Biochemist: The target is a DUF2513 domain-containing protein: MKMNINLIRDILLQSEINKFIFPKFEESIYKRPELEFLDKYTISEVVYHLKIIEQEKLLEMSFYRNSIEVKDLTAKGHFFLLEIRDNSVWEKTLNISKKIGVSSLTALKDIAVQVSSSLIVNYFK

The starting minibinder is: MSRSREELLESARAFRRRARRFLEEIEKGGSVSGEDFRRFREEFYKTARKLVAAETEENSGVSAEELSEELVELARIYEEIFRFILRRA

Modelled complex:
């Protein structure tokens, strides 16, 4: 399964609004949260990305037998989201990342820093 | 607590006070040069990286919670300044 960086960013942004619980598999008694951005993804796709986020220490999360509790953004998560909360920075970062075939969140953040630097230069022209 | 972690937190808090004043000056219509902002952004990222590194090293003394709170507060101020700069394009 390929990493979907839009889904990662959307999960992180949502965690700043509210905590939620996500089912770990189809047969779980937990229902999917009513979050529109998740509707187009399967349970396995969302769980795959929640595991990436947990491995990267971006969110406080608890993995239970049948569910995943998504709590608060960590300090590392806040650092990762710097500047990419802005949609214009994100759209450019995403386009470049897809072109290059970025495979890590570290490389993604480096691109975002370069994109924001370019926008800052243009603003002060 | 390591002396370096205490010094880092103290330095970050001093920087946060300067950052807040910088934001207030911008909000009141003060001019911001590209050089001033680039130097500010450079110091912010340097400080933020140090706070992230110190938090993940887990040791006695200054708590991870204090380092996290400082990074979050710095980040909020920085992003307000950043959004202001980009919105004025």
């Amino acid at each position: 399964m390929k990493m979907n960086i839009n889904l990662i960013r959307d999960i992180l942004l949502q965690s700043e609004i509210n905590k939620f619980i996500f089912p770990k598999f189809e047969e779980s008694i937990y229902k999917r949260p009513e979050l529109e951005f998740l509707d187009k993804y399967t349970i396995s796709e969302v769980v795959y990305h929640l595991k990436i986020i947990e491995q990267e220490k971006l969110l406080e999360m608890s993995f239970y037998r049948n569910s995943i509790e998504v709590k608060d953004l960590t300090a590392k998560g806040h650092f990762f989201l710097l500047e990419i909360r802005d949609n214009s920075v994100w759209e450019k970062t995403l386009n470049i990342s897809k072109k290059i075939g970025v495979s890590s969140l570290t490389a993604l953040k480096d691109i975002a820093v370069q994109v924001s630097s370019s926008l800052i230069v243009n603003y002060f022209k | 607590m390591s002396r370096s972690r205490e010094e880092l937190l103290e330095s970050a808090r001093a920087f946060r006070r300067r950052a807040r004043r910088f934001l207030e000056e911008i909000e009141k219509g003060g001019s911001v040069s590209g050089e001033d902002f680039r130097r500010f952004r450079e110091e912010f990222y340097k400080t933020a990286r140090k706070l992230v590194a110190a938090e993940t090293e887990e040791n006695s003394g200054v708590s991870a919670e204090e380092l996290s709170e400082e990074l979050v507060e710095l980040a909020r101020i920085y992003e307000e300044i950043f959004r202001f700069i980009l919105r004025r394009a």

Structural biologist: Every structure and outcome here is computed, and none is measured.

Biochemist: What do R49Q and I85L do to the binder?

Structural biologist: They bring a large predicted loss. In the parent sequence, R49 rests against target F79, and I85 against target Y123 and F124. The variant has no reliable pose, so neither change can be singled out.

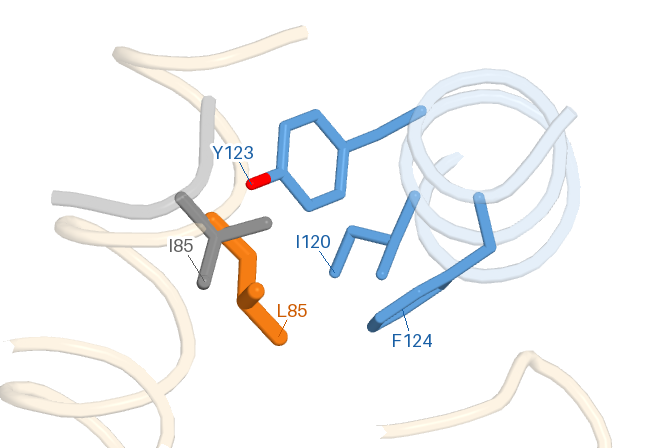
I85L near target I120, Y123 and F124, with the old side chain gray, the new one orange and target residues blue. Each close-up shows one of several predicted models, with close polar atoms joined by dashes; the discussion ignores those that don't recur across predictions.

Biochemist: And F44E with E55R?

Structural biologist: The modelled interface deteriorates sharply, leaving the placement uncertain. F44 normally meets target L82, and E55 target A75. A charge beside that leucine may be costly, though the charge reversal at 55 could also matter.

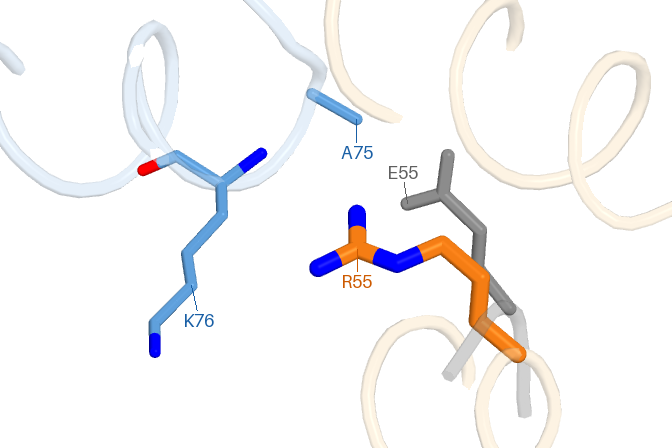
E55R overlaid on the parent pose, near target A75 and K76.

Biochemist: What about F37H, V72T and A89D?

Structural biologist: That variant comes out behind in the prediction. H37 still lies against target I120 and F124, but T72 only grazes target H78, and D89 loses its hold on target Y123. All three add polarity, which may weaken the packing.

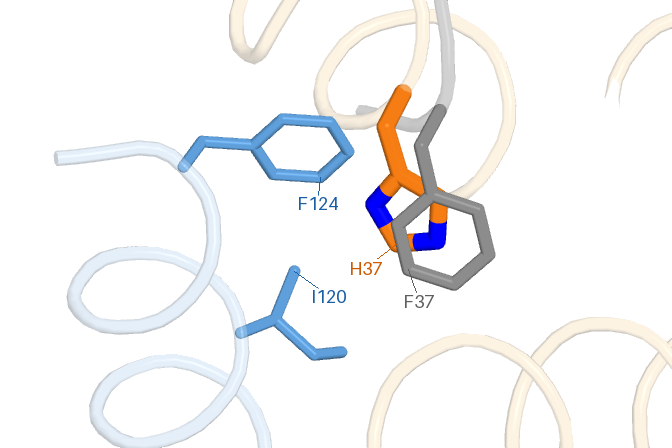
F37H beside target I120 and F124.

Biochemist: Suppose the binder takes L71F and A75Q.

Structural biologist: The pair is predicted to be strongly deleterious. Binder L71 sits against target A75, while the binder's own A75 brushes target L82. Larger side chains might crowd this patch, but there is no dependable pose to confirm it.

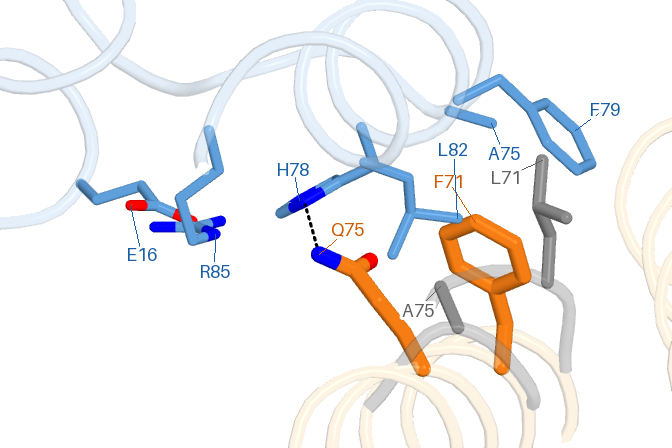
L71F and A75Q, with target A75, H78, F79 and L82.

Biochemist: How do R41S, A75D and I85F fare?

Structural biologist: Far behind in the prediction, with no convincing pose. R41 forms a salt bridge to target E83 and hydrogen bonds to target S116, S117 and the V113 backbone. Serine is probably too short for that network, although aspartate near target L82 or a bulkier residue 85 could contribute.

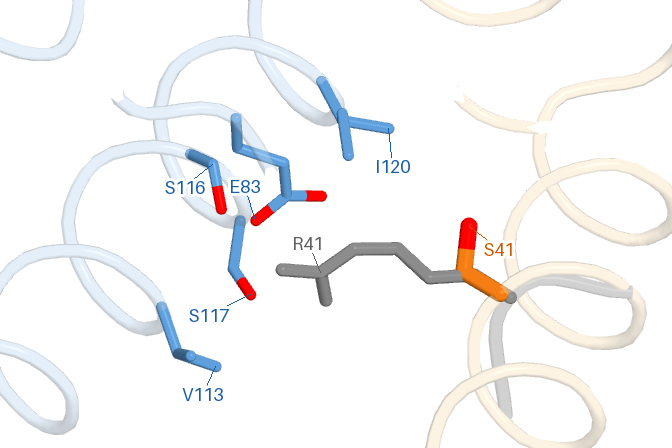
R41S overlaid on the parent pose, among target E83, V113, S116, S117 and I120.

Biochemist: What happens with L71Y and L86I?

Structural biologist: The modelled interface improves, and this becomes the parent sequence. Where leucine reached only target A75, Y71 also lies against H78 and F79, hydrogen bonding to H78 and the F79 backbone. Binder residue 86 shifts from target L119 to Y123. A ring with a polar tip plausibly suits the first patch, but the two changes share the credit.

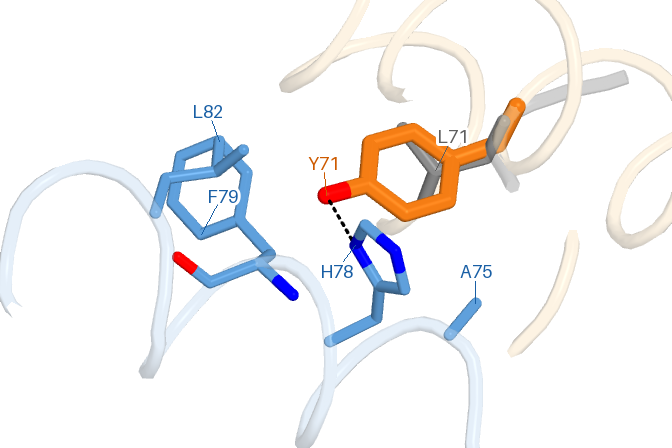
L71Y with target A75, H78, F79 and L82.

Biochemist: Then A48P, Y71F and A89F?

Structural biologist: A large predicted loss. Lacking the hydroxyl, F71 loses the hydrogen bonds and only skims target A75 and F79. F89 drops the contact with target Y123. P48 still meets target F79, but proline may strain the binder's second helix.

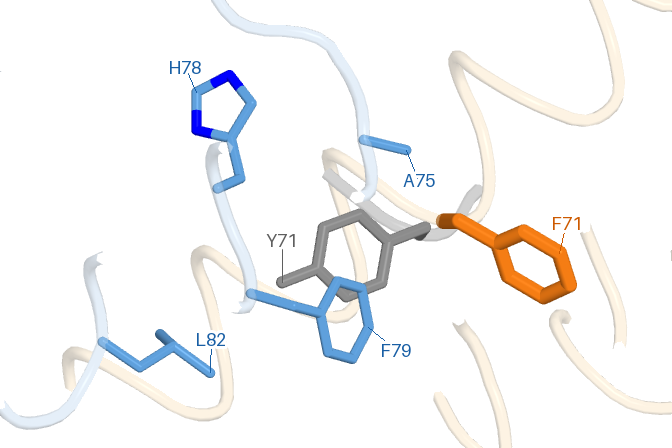
Y71F with target A75, H78, F79 and L82.

Biochemist: What of F37L, Y71R and I85N?

Structural biologist: These are predicted to be highly deleterious, and no pose is trustworthy. They remove the rings facing target I120 and H78, and make a contact with target F124 polar. Lost hydrophobic packing is a reasonable guess.

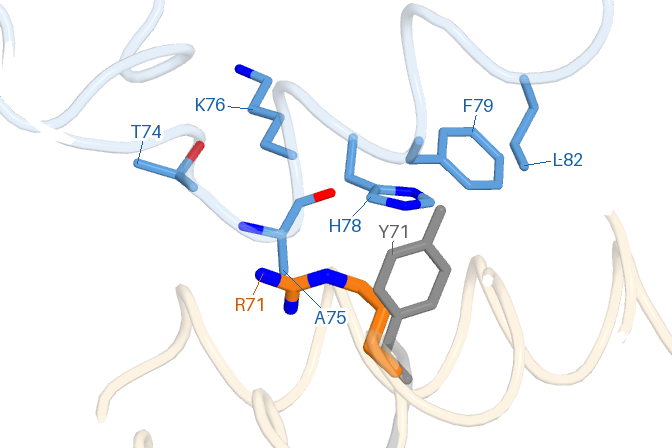
Y71R overlaid on the parent pose, near target A75, H78 and F79.

Biochemist: And Y78H, E79M and F82K, all in the third helix?

Structural biologist: The modelled interface deteriorates badly, with no settled pose. In the parent sequence, Y78 hydrogen bonds to target E83, E79 pairs with target R85, and F82 contacts target E83 and I120. Methionine cannot keep the salt bridge, and lysine may sit poorly beside I120.

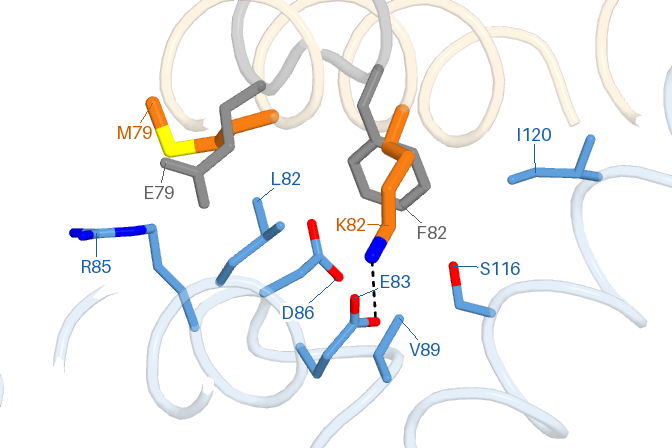
F82K and E79M near target L82, E83, R85 and I120.

Biochemist: How about R41H, E55D and Y78F?

Structural biologist: That variant falls far behind in the prediction and cannot be placed reliably. E55 hardly reaches target A75 here, so I suspect the others, which both serve target E83. Histidine lacks arginine's reach and steady charge, and phenylalanine lacks tyrosine's hydroxyl.

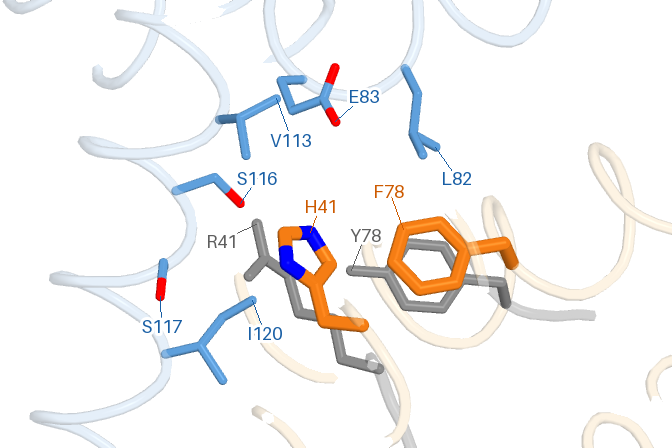
R41H and Y78F near target E83, S116 and S117.

Biochemist: What comes of F37E, I86L and A89R?

Structural biologist: A heavy predicted loss, without a credible pose. I86L restores the starting residue. The others put charges where F37 meets target I120 and F124, and where A89 meets target Y123, which probably suits those nonpolar surfaces poorly.

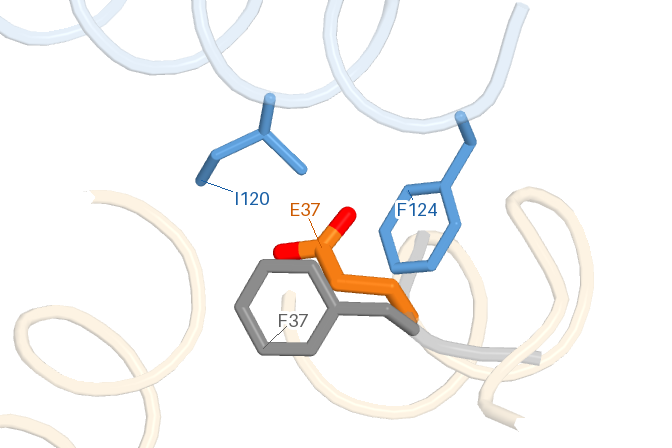
F37E beside target I120 and F124.

Biochemist: And F44L, S68E and F82M?

Structural biologist: They are predicted to be beneficial, and all three enter the parent sequence. Their own contacts don't explain it: L44 has less contact with target L82, M82 only brushes target E83, S116 and I120, and E68, replacing a serine that grazed target A75, nears the similarly charged target D72. Elsewhere, binder L51 gains target F79, E55 bonds to the target A75 backbone, and R41 trades its V113 bond for one to S116. Perhaps smaller side chains let the helices settle differently.

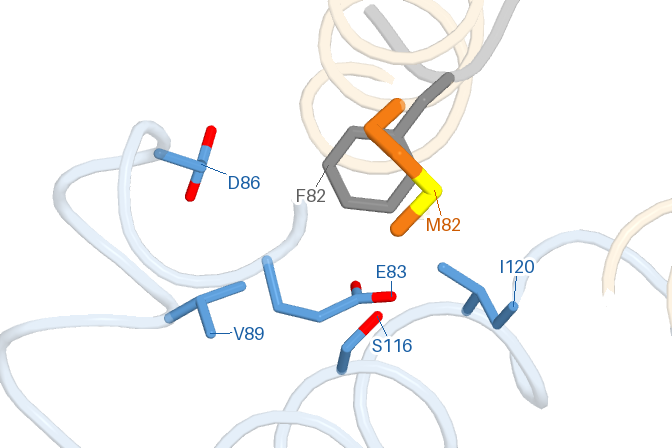
F82M among target E83, D86, V89, S116 and I120.

Biochemist: What do G34Y and R49N give?

Structural biologist: A large predicted loss. Y34 covers target I120, V121 and F124, where glycine scarcely reached F124, and neither R49 nor N49 holds a steady contact. However, binder Y45 loses target L82 and V52 loses target F79, so added packing at one end may cost packing at the other.

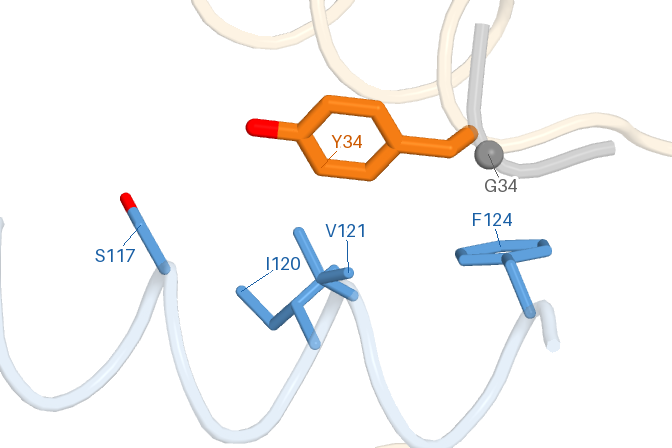
G34Y with target S117, I120, V121 and F124.

Biochemist: What about M82I with R88N?

Structural biologist: The modelled interface deteriorates greatly. I82 presses on target D86 and I120, more firmly than methionine, while N88 keeps little of arginine's contact with target Y123. Binder L51 and V52 both lose target F79, suggesting a shift in the fit.

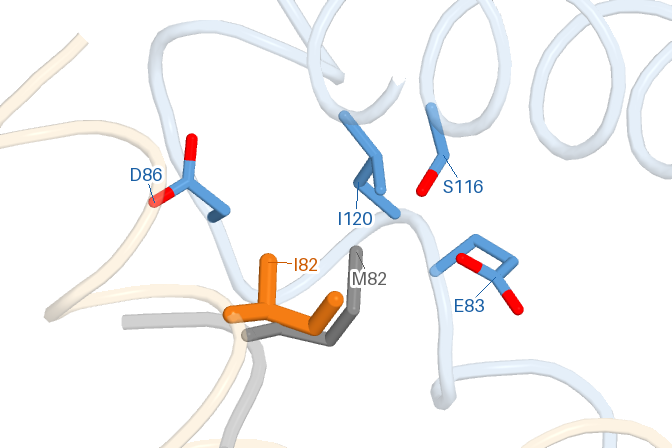
M82I near target E83, D86, S116 and I120.

Biochemist: And R88N paired with E55Q?

Structural biologist: That comes out far behind in the prediction. N88 does hold target Y123, but Q55 loses glutamate's contacts with target T74 and A75, including the backbone bond. L51 and V52 again leave target F79. R88N is common to both variants, but is never seen alone.

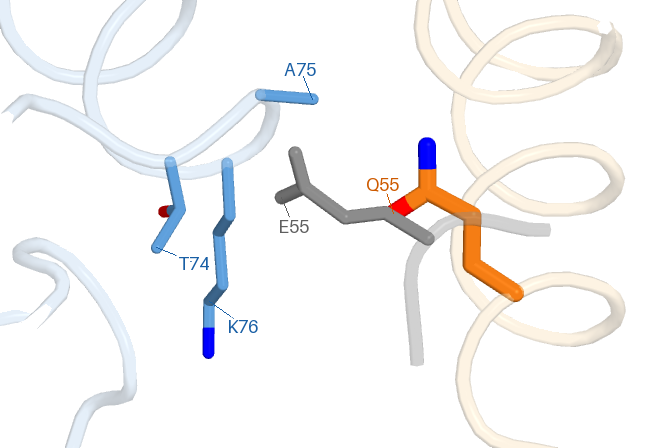
E55Q near target T74, A75 and K76.

Biochemist: How does G34Y do with I85L?

Structural biologist: It is predicted to be deleterious, though less severely. Y34 adds packing against target I120 and F124, and L85 keeps isoleucine's contacts with target I120, Y123 and F124. The contacts offer no clear reason for the loss.

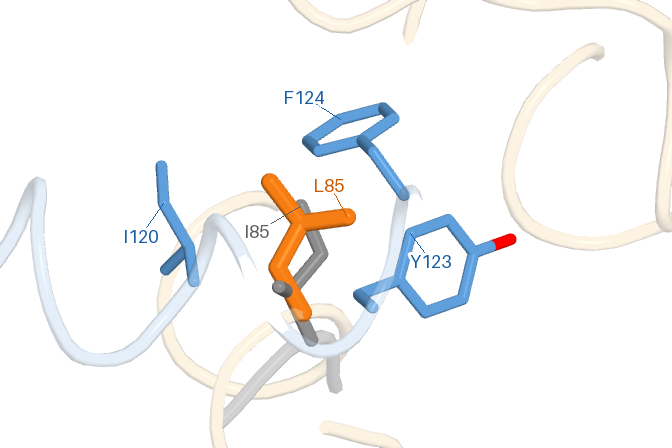
I85L with target I120, Y123 and F124.

Biochemist: Which design is best overall?

Structural biologist: The one carrying F44L, S68E, L71Y, F82M and L86I, which has a confident modelled interface and is far ahead of the start in the prediction: MSRSREELLESARAFRRRARRFLEEIEKGGSVSGEDFRRFREELYKTARKLVAAETEENSGVSAEELEEEYVELARIYEEIMRFIIRRA

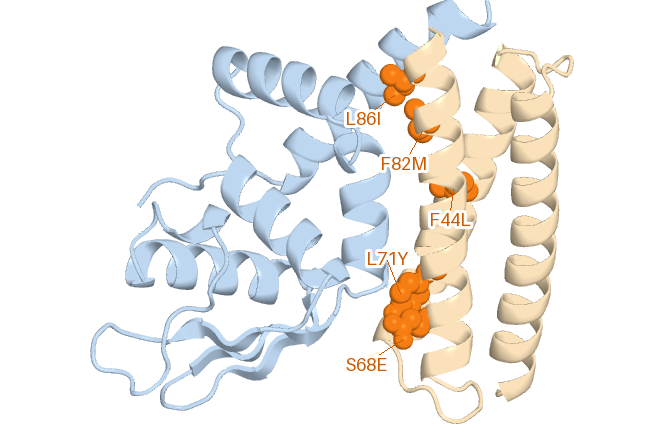
The final complex, target pale blue and binder pale orange, with side chains that differ from the start as orange spheres.

Biochemist: So what does this target want from a binder?

Structural biologist: The predictions favor two packed patches flanking a polar center, though no change is tested alone. At one end, binder A48, L51, V52 and Y71 surround target F79, with Y71 also covering A75 and H78, and E55 bonding to the A75 backbone. Tyrosine is favored at 71, even though its hydrogen bonds are absent from the final model.

In the center, target E83 takes a salt bridge from a long, positive R41 and hydrogen bonds from Y45 and Y78, while target R85 pairs with binder E79. At the other end, hydrophobic F37 and I85 cover target I120 and F124, and R88 and A89 rest against target Y123. Leucine at 44 and methionine at 82 can replace the original rings.

The predictions disfavor variants that strip E83 of its partners, put polar groups at 37, shorten R88, add bulk at 34 or pull the binder off target F79.